Scientist: The target is a nucleotidyltransferase domain-containing protein from Anaerolineae.

Target sequence: MTEQLTPSLSNEIVRRIRATAEPEKIILFGSQARGESTANSDLDLFIIINSDLPRYKRAVPFYQALAGLGKAKDIVVYTPAEVAEWQTASCSLVATVLREGQVLYENQS

Starting minibinder: QSEIERLLVELAEELLAARSEEEALDLLRGAIAEARRRIAQLIPGEIARSIAMQAARDMLESAYKEWKRRQ

Predicted complex (target, then binder):
């Protein structure tokens, strides 16, 4: 059984997400970002993007875009305004992701 | 689902009773973690879990915002 985040898999994840919509950032978080994962760890992805969708629906297109990669995924989507709102709350998911996450993609704007 | 909804109401009520912002944020973090554990136990399938978890996060974060408004 083979499950690892390789540069090839990372690039494919970014490519598929960007084909769906253009985010400001894609950040890997959780055990893989901390270097604590094994080969079979979940992919924890935090996507920063403006969205007109209700919060509970925002991740659905990205789950669909990443179907078939053979990894369990946890995808969280926040708008830049929501990131700004939560980034100084030290116990928040946002603050933790910004502090400990590994940026896989950042839009240059 | 009824069990998850009851849990979320209970967690939100506990958060609204916080006596400081530090306590409210700690309760928010703990509530989200507990909701995630319970949703993982009760809901199969990653998309359904994601929908449930985002709804739970929205409700719990709204409770924190309401707590803050009351201060």
């Amino acid at each position: 059984m083979t499950e690892q985040l390789t540069p090839s898999l990372s690039n494919e994840i970014v490519r598929r997400i960007r084909a769906t919509a253009e985010p400001e950032k894609i950040i890997l978080f959780g055990s893989q970002a901390r270097g604590e994962s094994t080969a079979n760890s979940d992919l924890d992805l935090f996507i920063i993007i403006n969205s007109d969708l209700p919060r509970y629906k925002r991740a659905v297109p990205f789950y669909q875009a990443l179907a078939g990669l053979g990894k369990a995924k946890d995808i969280v989507v926040y708008t830049p305004a929501e990131v700004a709102e939560w980034q100084t709350a030290s116990c928040s998911l946002v603050a933790t992701v910004l502090r400990e996450g590994q940026v896989l993609y950042e839009n240059q704007s | 689902q009824s069990e998850i909804e009851r849990l979320l109401v209970e967690l939100a009520e506990e958060l609204l009773a916080a006596r400081s912002e530090e306590e409210a944020l700690d309760l928010l973090r703990g509530a989200i973690a507990e909701a995630r554990r319970r949703i993982a136990q009760l809901i199969p399938g990653e998309i359904a879990r994601s929908i449930a978890m985002q709804a739970a996060r929205d409700m719990l974060e709204s409770a924190y915002k309401e707590w803050k408004r009351r201060q």

Colleague: All structures and effects here are computed, not measured, and each outcome comes from comparing predicted interfaces.

Scientist: What does p.Glu61Asp do in the binder's third helix?

Colleague: It is predicted to be deleterious. Glu61 forms a salt bridge with the target's Arg55, hydrogen-bonds to Tyr78 and rests against Trp86. With aspartate, no reliable complex emerges. The charge is the same, so the shorter side chain may simply fail to reach those partners.

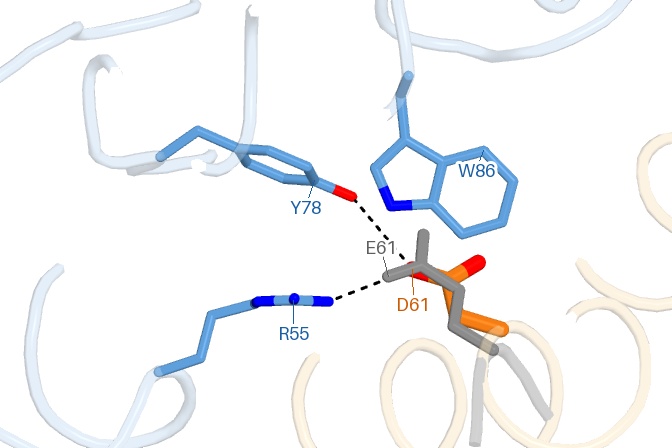
The site of p.Glu61Asp, with the old side chain in gray, the new one in orange, and target residues Arg55, Tyr78 and Trp86 in blue. The close-ups each come from a single predicted structure, whose polar contacts are dashed; only those that persist from model to model count as bonds in the text.

Scientist: And p.Ile51Met, in the same helix?

Colleague: Computed binding goes up, and this candidate becomes the parent sequence. Both residues lie against the target's helical Tyr56 and Val60, so the list of contacts doesn't explain the gain. Methionine is unbranched and flexible, and may fit that hydrophobic patch more comfortably.

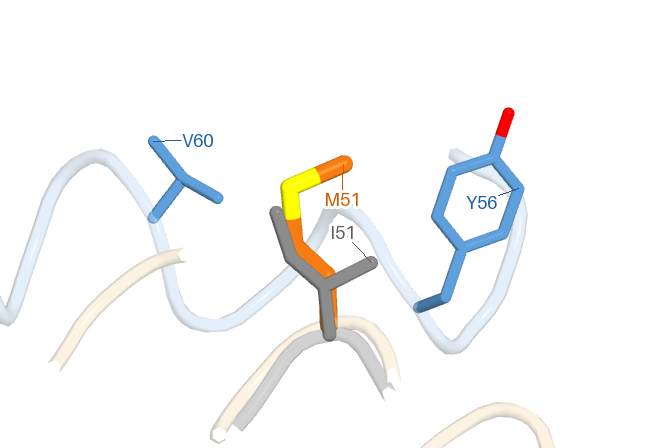
Mutation p.Ile51Met beside target residues Tyr56 and Val60.

Scientist: What about p.Glu61Arg on that background?

Colleague: It is strongly disfavored by the calculation, and the binder's placement becomes uncertain. Arginine puts a positive charge where glutamate pairs with the target's Arg55, probably turning attraction into repulsion.

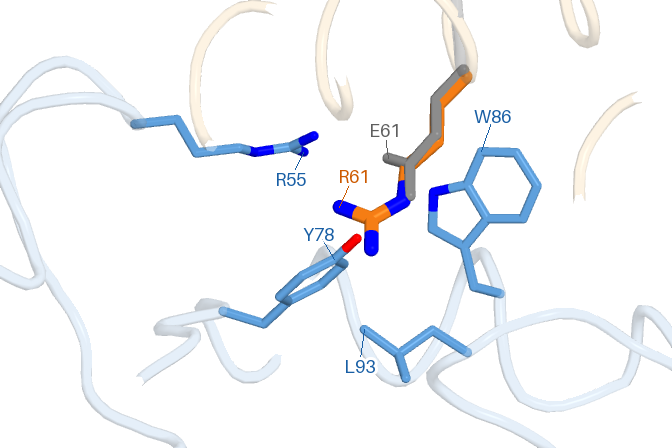
Mutation p.Glu61Arg, laid onto the parent's pose, with target residues Arg55, Tyr78, Trp86 and Leu93.

Scientist: How does p.Glu61Phe fare?

Colleague: It is predicted to bind much worse, again without a trustworthy pose. A ring could in principle pack against the target's Trp86, but it cannot reproduce glutamate's salt bridge to Arg55 or its hydrogen bond to Tyr78.

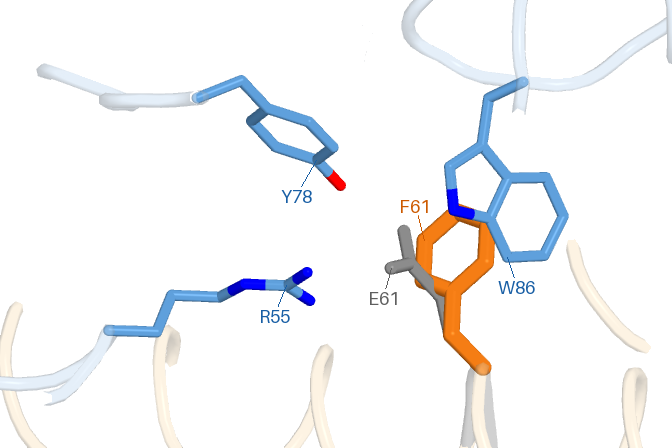
Mutation p.Glu61Phe, laid onto the parent's pose, with target residues Arg55, Tyr78 and Trp86.

Scientist: What happens with p.Gln54Tyr, also in the third helix?

Colleague: Computed binding goes down. Gln54 sits against the target's Arg55 and Tyr56. Tyrosine keeps these, reaches Ala59, Val76 and Val77, and hydrogen-bonds to the Val77 backbone, while binder Arg57 picks up Val76. Those additions don't account for the decline, and they show that a more extensive interface need not be a better one.

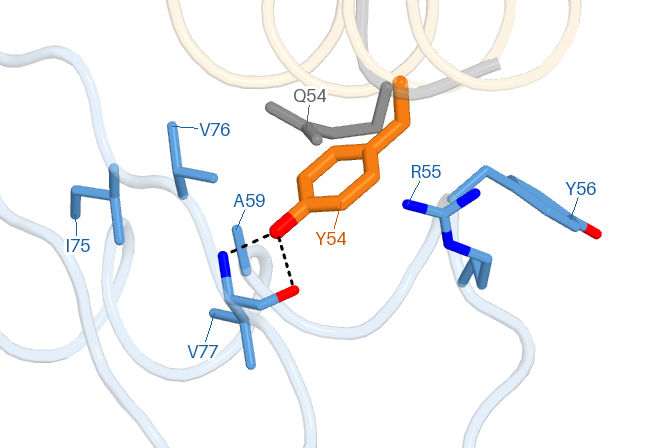
Mutation p.Gln54Tyr among target residues Arg55, Tyr56, Ala59, Val76 and Val77.

Scientist: And p.Gln54Leu?

Colleague: That is predicted to be strongly deleterious. Glutamine's packing against the target's Arg55 and Tyr56 gives way to a complex too uncertain to interpret. Leucine is similar in size but nonpolar and differently shaped, and the contacts don't reveal which difference matters.

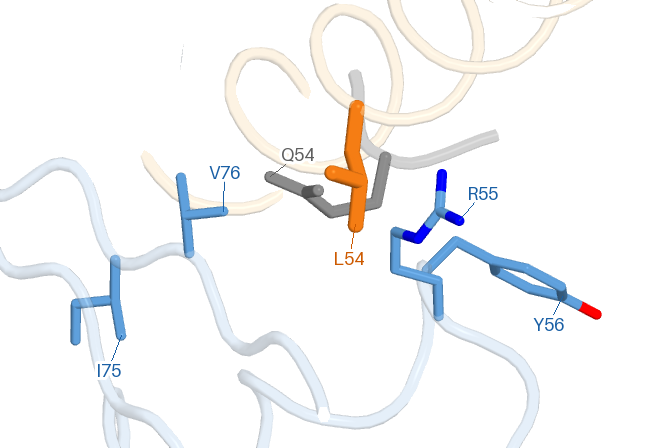
Mutation p.Gln54Leu near target residues Arg55, Tyr56, Ile75 and Val76.

Scientist: What about p.Gln54Val?

Colleague: It is predicted to be neutral, so the parent sequence keeps Gln54. Valine still touches the target's Arg55 and Tyr56, although binder Ile47 loses Val60 and Glu61 loses its salt bridge to Arg55. Position 54 apparently needn't be polar, so leucine's result may have more to do with shape.

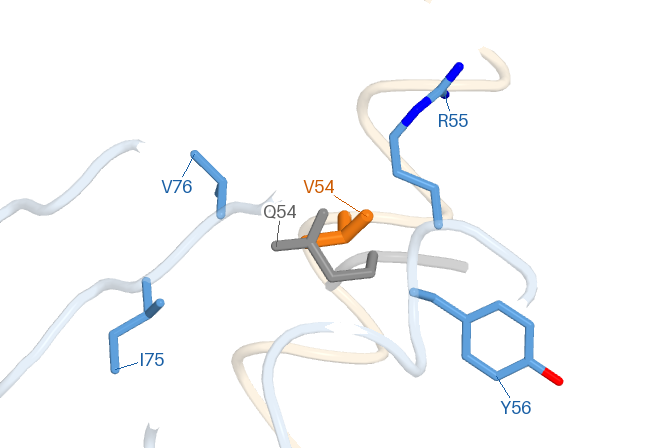
Mutation p.Gln54Val near target residues Arg55, Tyr56, Ile75 and Val76.

Scientist: One helical turn earlier, what does p.Ser50Asn do?

Colleague: Computed binding goes up sharply, making this the new parent sequence. Serine only leans on the target's Tyr63. Asparagine keeps that contact and hydrogen-bonds to Tyr63, Asp74 and the backbone of Ile75. Its amide can both donate and accept hydrogen bonds, letting it link a target helix to a strand. That plausibly outweighs binder Ile47 losing touch with Val60.

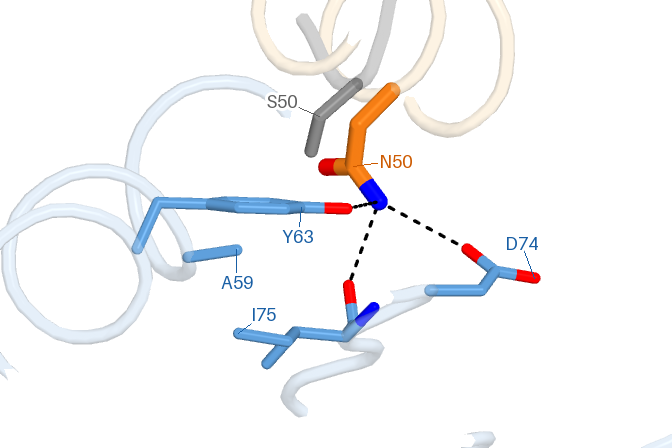
Mutation p.Ser50Asn with target residues Ala59, Tyr63, Asp74 and Ile75.

Scientist: How about p.Leu25Ala, in the binder's second helix?

Colleague: Computed binding is essentially unchanged, and the mutation is not kept. Leucine only grazes the target's Ala89, whereas alanine meets Cys91 in a loop. Binder Leu28 moves from Trp86 to Cys91, and Glu61 gains contact with Ser92 and a hydrogen bond to the Leu93 backbone. However, Met51 loses Val60 and Gln54 loses Arg55, so gains and losses may cancel.

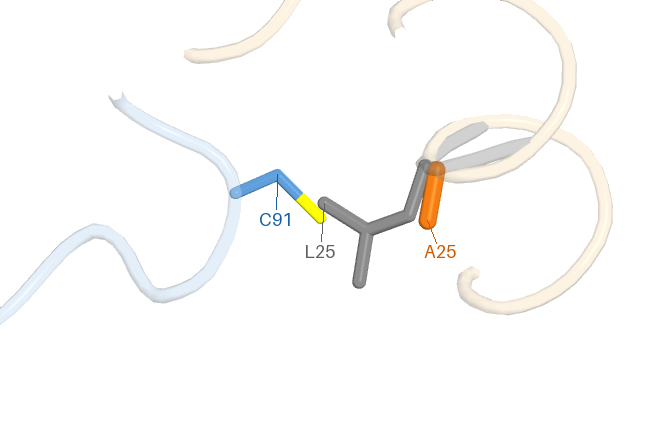
Mutation p.Leu25Ala beside target Cys91, with the old binder laid onto the new pose.

Scientist: What if isoleucine returns, with p.Met51Ile?

Colleague: The candidate is predicted to bind worse, so Met51 stays. Isoleucine covers the same target residues, Tyr56 and Val60, but binder Arg36 loses its salt bridge to Asp74 and Asp58 no longer packs against Arg55. The branched side chain may seat the helix a little differently.

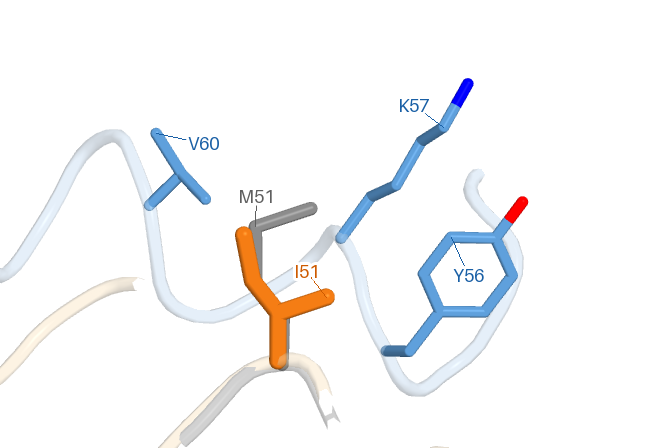
Mutation p.Met51Ile near target residues Tyr56, Lys57 and Val60.

Scientist: And p.Asp58Glu, in the third helix?

Colleague: It is predicted to be beneficial and joins the parent sequence. Aspartate both packs and forms a salt bridge with the target's Arg55. Glutamate keeps only the packing, and binder Gln54 loses Tyr56, so the contacts offer no explanation. Glutamate's greater tendency to form helices is one possibility.

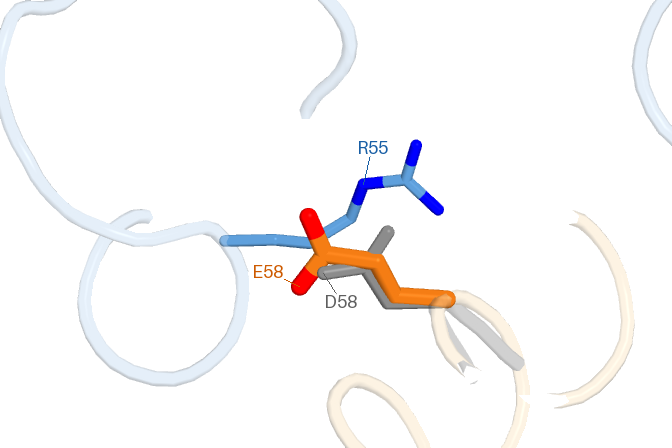
Mutation p.Asp58Glu beside target Arg55.

Scientist: What does p.Glu61Trp give?

Colleague: Computed binding drops steeply, and no dependable pose remains. In the parent sequence, Glu61 pairs with the target's Arg55, hydrogen-bonds to Tyr78 and packs against Tyr78 and Trp86. Tryptophan is bulky and uncharged. Taken with aspartate, arginine and phenylalanine, this suggests the site needs both negative charge and glutamate's reach.

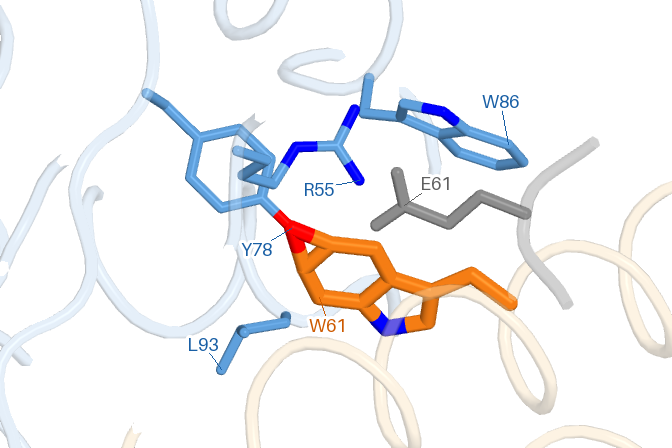
Mutation p.Glu61Trp with target residues Arg55, Tyr78, Trp86 and Leu93.

Scientist: How does p.Asn50Ser compare with the current parent sequence?

Colleague: The calculation disfavors it, and Asn50 stays. Serine still touches the target's Tyr63 but gives up the hydrogen bonds to Tyr63, Asp74 and the Ile75 backbone. Binder Ile47 regains Val60, which apparently doesn't compensate.

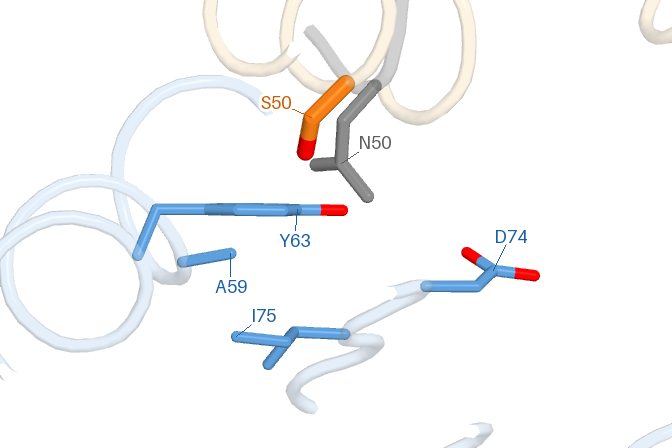
Mutation p.Asn50Ser with target residues Ala59, Tyr63, Asp74 and Ile75.

Scientist: What about p.Met51Trp?

Colleague: It is predicted to bind far worse. Methionine fits against the target's Tyr56 and Val60, while tryptophan yields no convincing complex. The large, rigid ring probably cannot settle there, so being hydrophobic seems insufficient without the right shape.

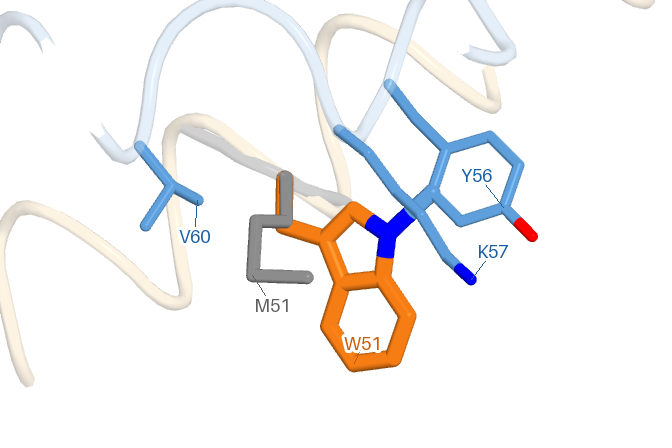
Mutation p.Met51Trp near target residues Tyr56, Lys57 and Val60.

Scientist: And p.Leu25Ala, now that the parent sequence carries Glu58?

Colleague: This time it is favored by the calculation and carried forward. Leucine just brushes the target's Ala89 and Ser90, while alanine packs against Cys91. Binder Leu28 trades Trp86 for Cys91, Tyr64 also reaches Cys91, and Gln54 regains Tyr56, although Arg57 loses Tyr78. A small side chain may let the binder close in on that loop. Unlike before, Met51 keeps Val60, and the changed outcome suggests that the benefit depends on the surrounding sequence.

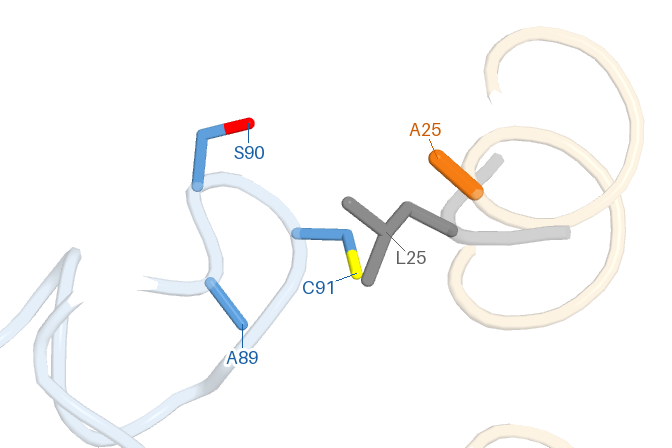
Mutation p.Leu25Ala beside target residues Ala89, Ser90 and Cys91.

Scientist: With Ala25 in place, what does p.Asn50Ser do?

Colleague: Computed binding goes down, so the parent sequence is unchanged. Serine here keeps both the packing and a hydrogen bond with the target's Tyr63, but loses the bonds to Asp74 and the Ile75 backbone. That points to contact with the strand as asparagine's likely advantage.

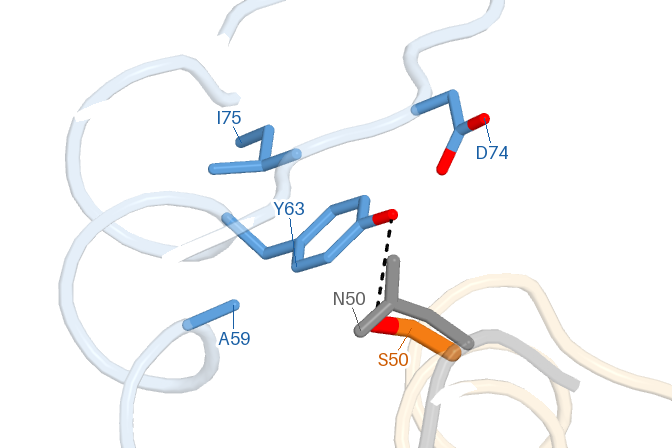
Mutation p.Asn50Ser on the Ala25 background, with target residues Ala59, Tyr63, Asp74 and Ile75.

Scientist: Which candidate is best overall?

Colleague: The one combining p.Leu25Ala, p.Ser50Asn, p.Ile51Met and p.Asp58Glu. It is predicted to bind far better than the starting design, and its interface is modelled with confidence.

Its sequence is: QSEIERLLVELAEELLAARSEEEAADLLRGAIAEARRRIAQLIPGEIARNMAMQAAREMLESAYKEWKRRQ

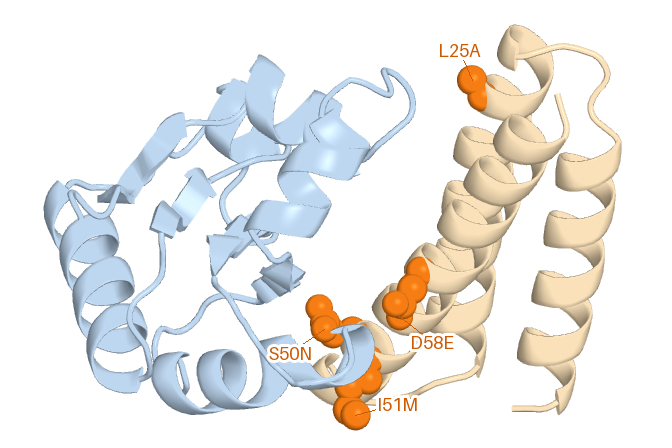
The whole final complex, with the target in pale blue, the binder in pale orange, and side chains that differ from the start as orange spheres.

Scientist: So what does this target want from a binder?

Colleague: The predictions favor an interface carried mainly by the binder's third helix. Position 61 needs glutamate, facing the target's Arg55, Tyr78 and Trp86. Position 50 prefers asparagine, bridging Tyr63 to Asp74 and the Ile75 backbone. Position 51 prefers flexible, hydrophobic methionine against Tyr56 and Val60. Glutamate is favored over aspartate at 58, beside Arg55, and glutamine or valine suits 54. In the second helix, alanine at 25 can help near Cys91, depending on the background.

The final model also has salt bridges from binder Arg36 to target Asp74 and from binder Lys65 to target Glu85, with binder Glu46 against Tyr63 and binder Tyr64 against Trp86. No mutation tests those positions.

The predictions argue against a shorter, positive or aromatic side chain at 61, tryptophan or a return to isoleucine at 51, leucine or tyrosine at 54, and serine at 50.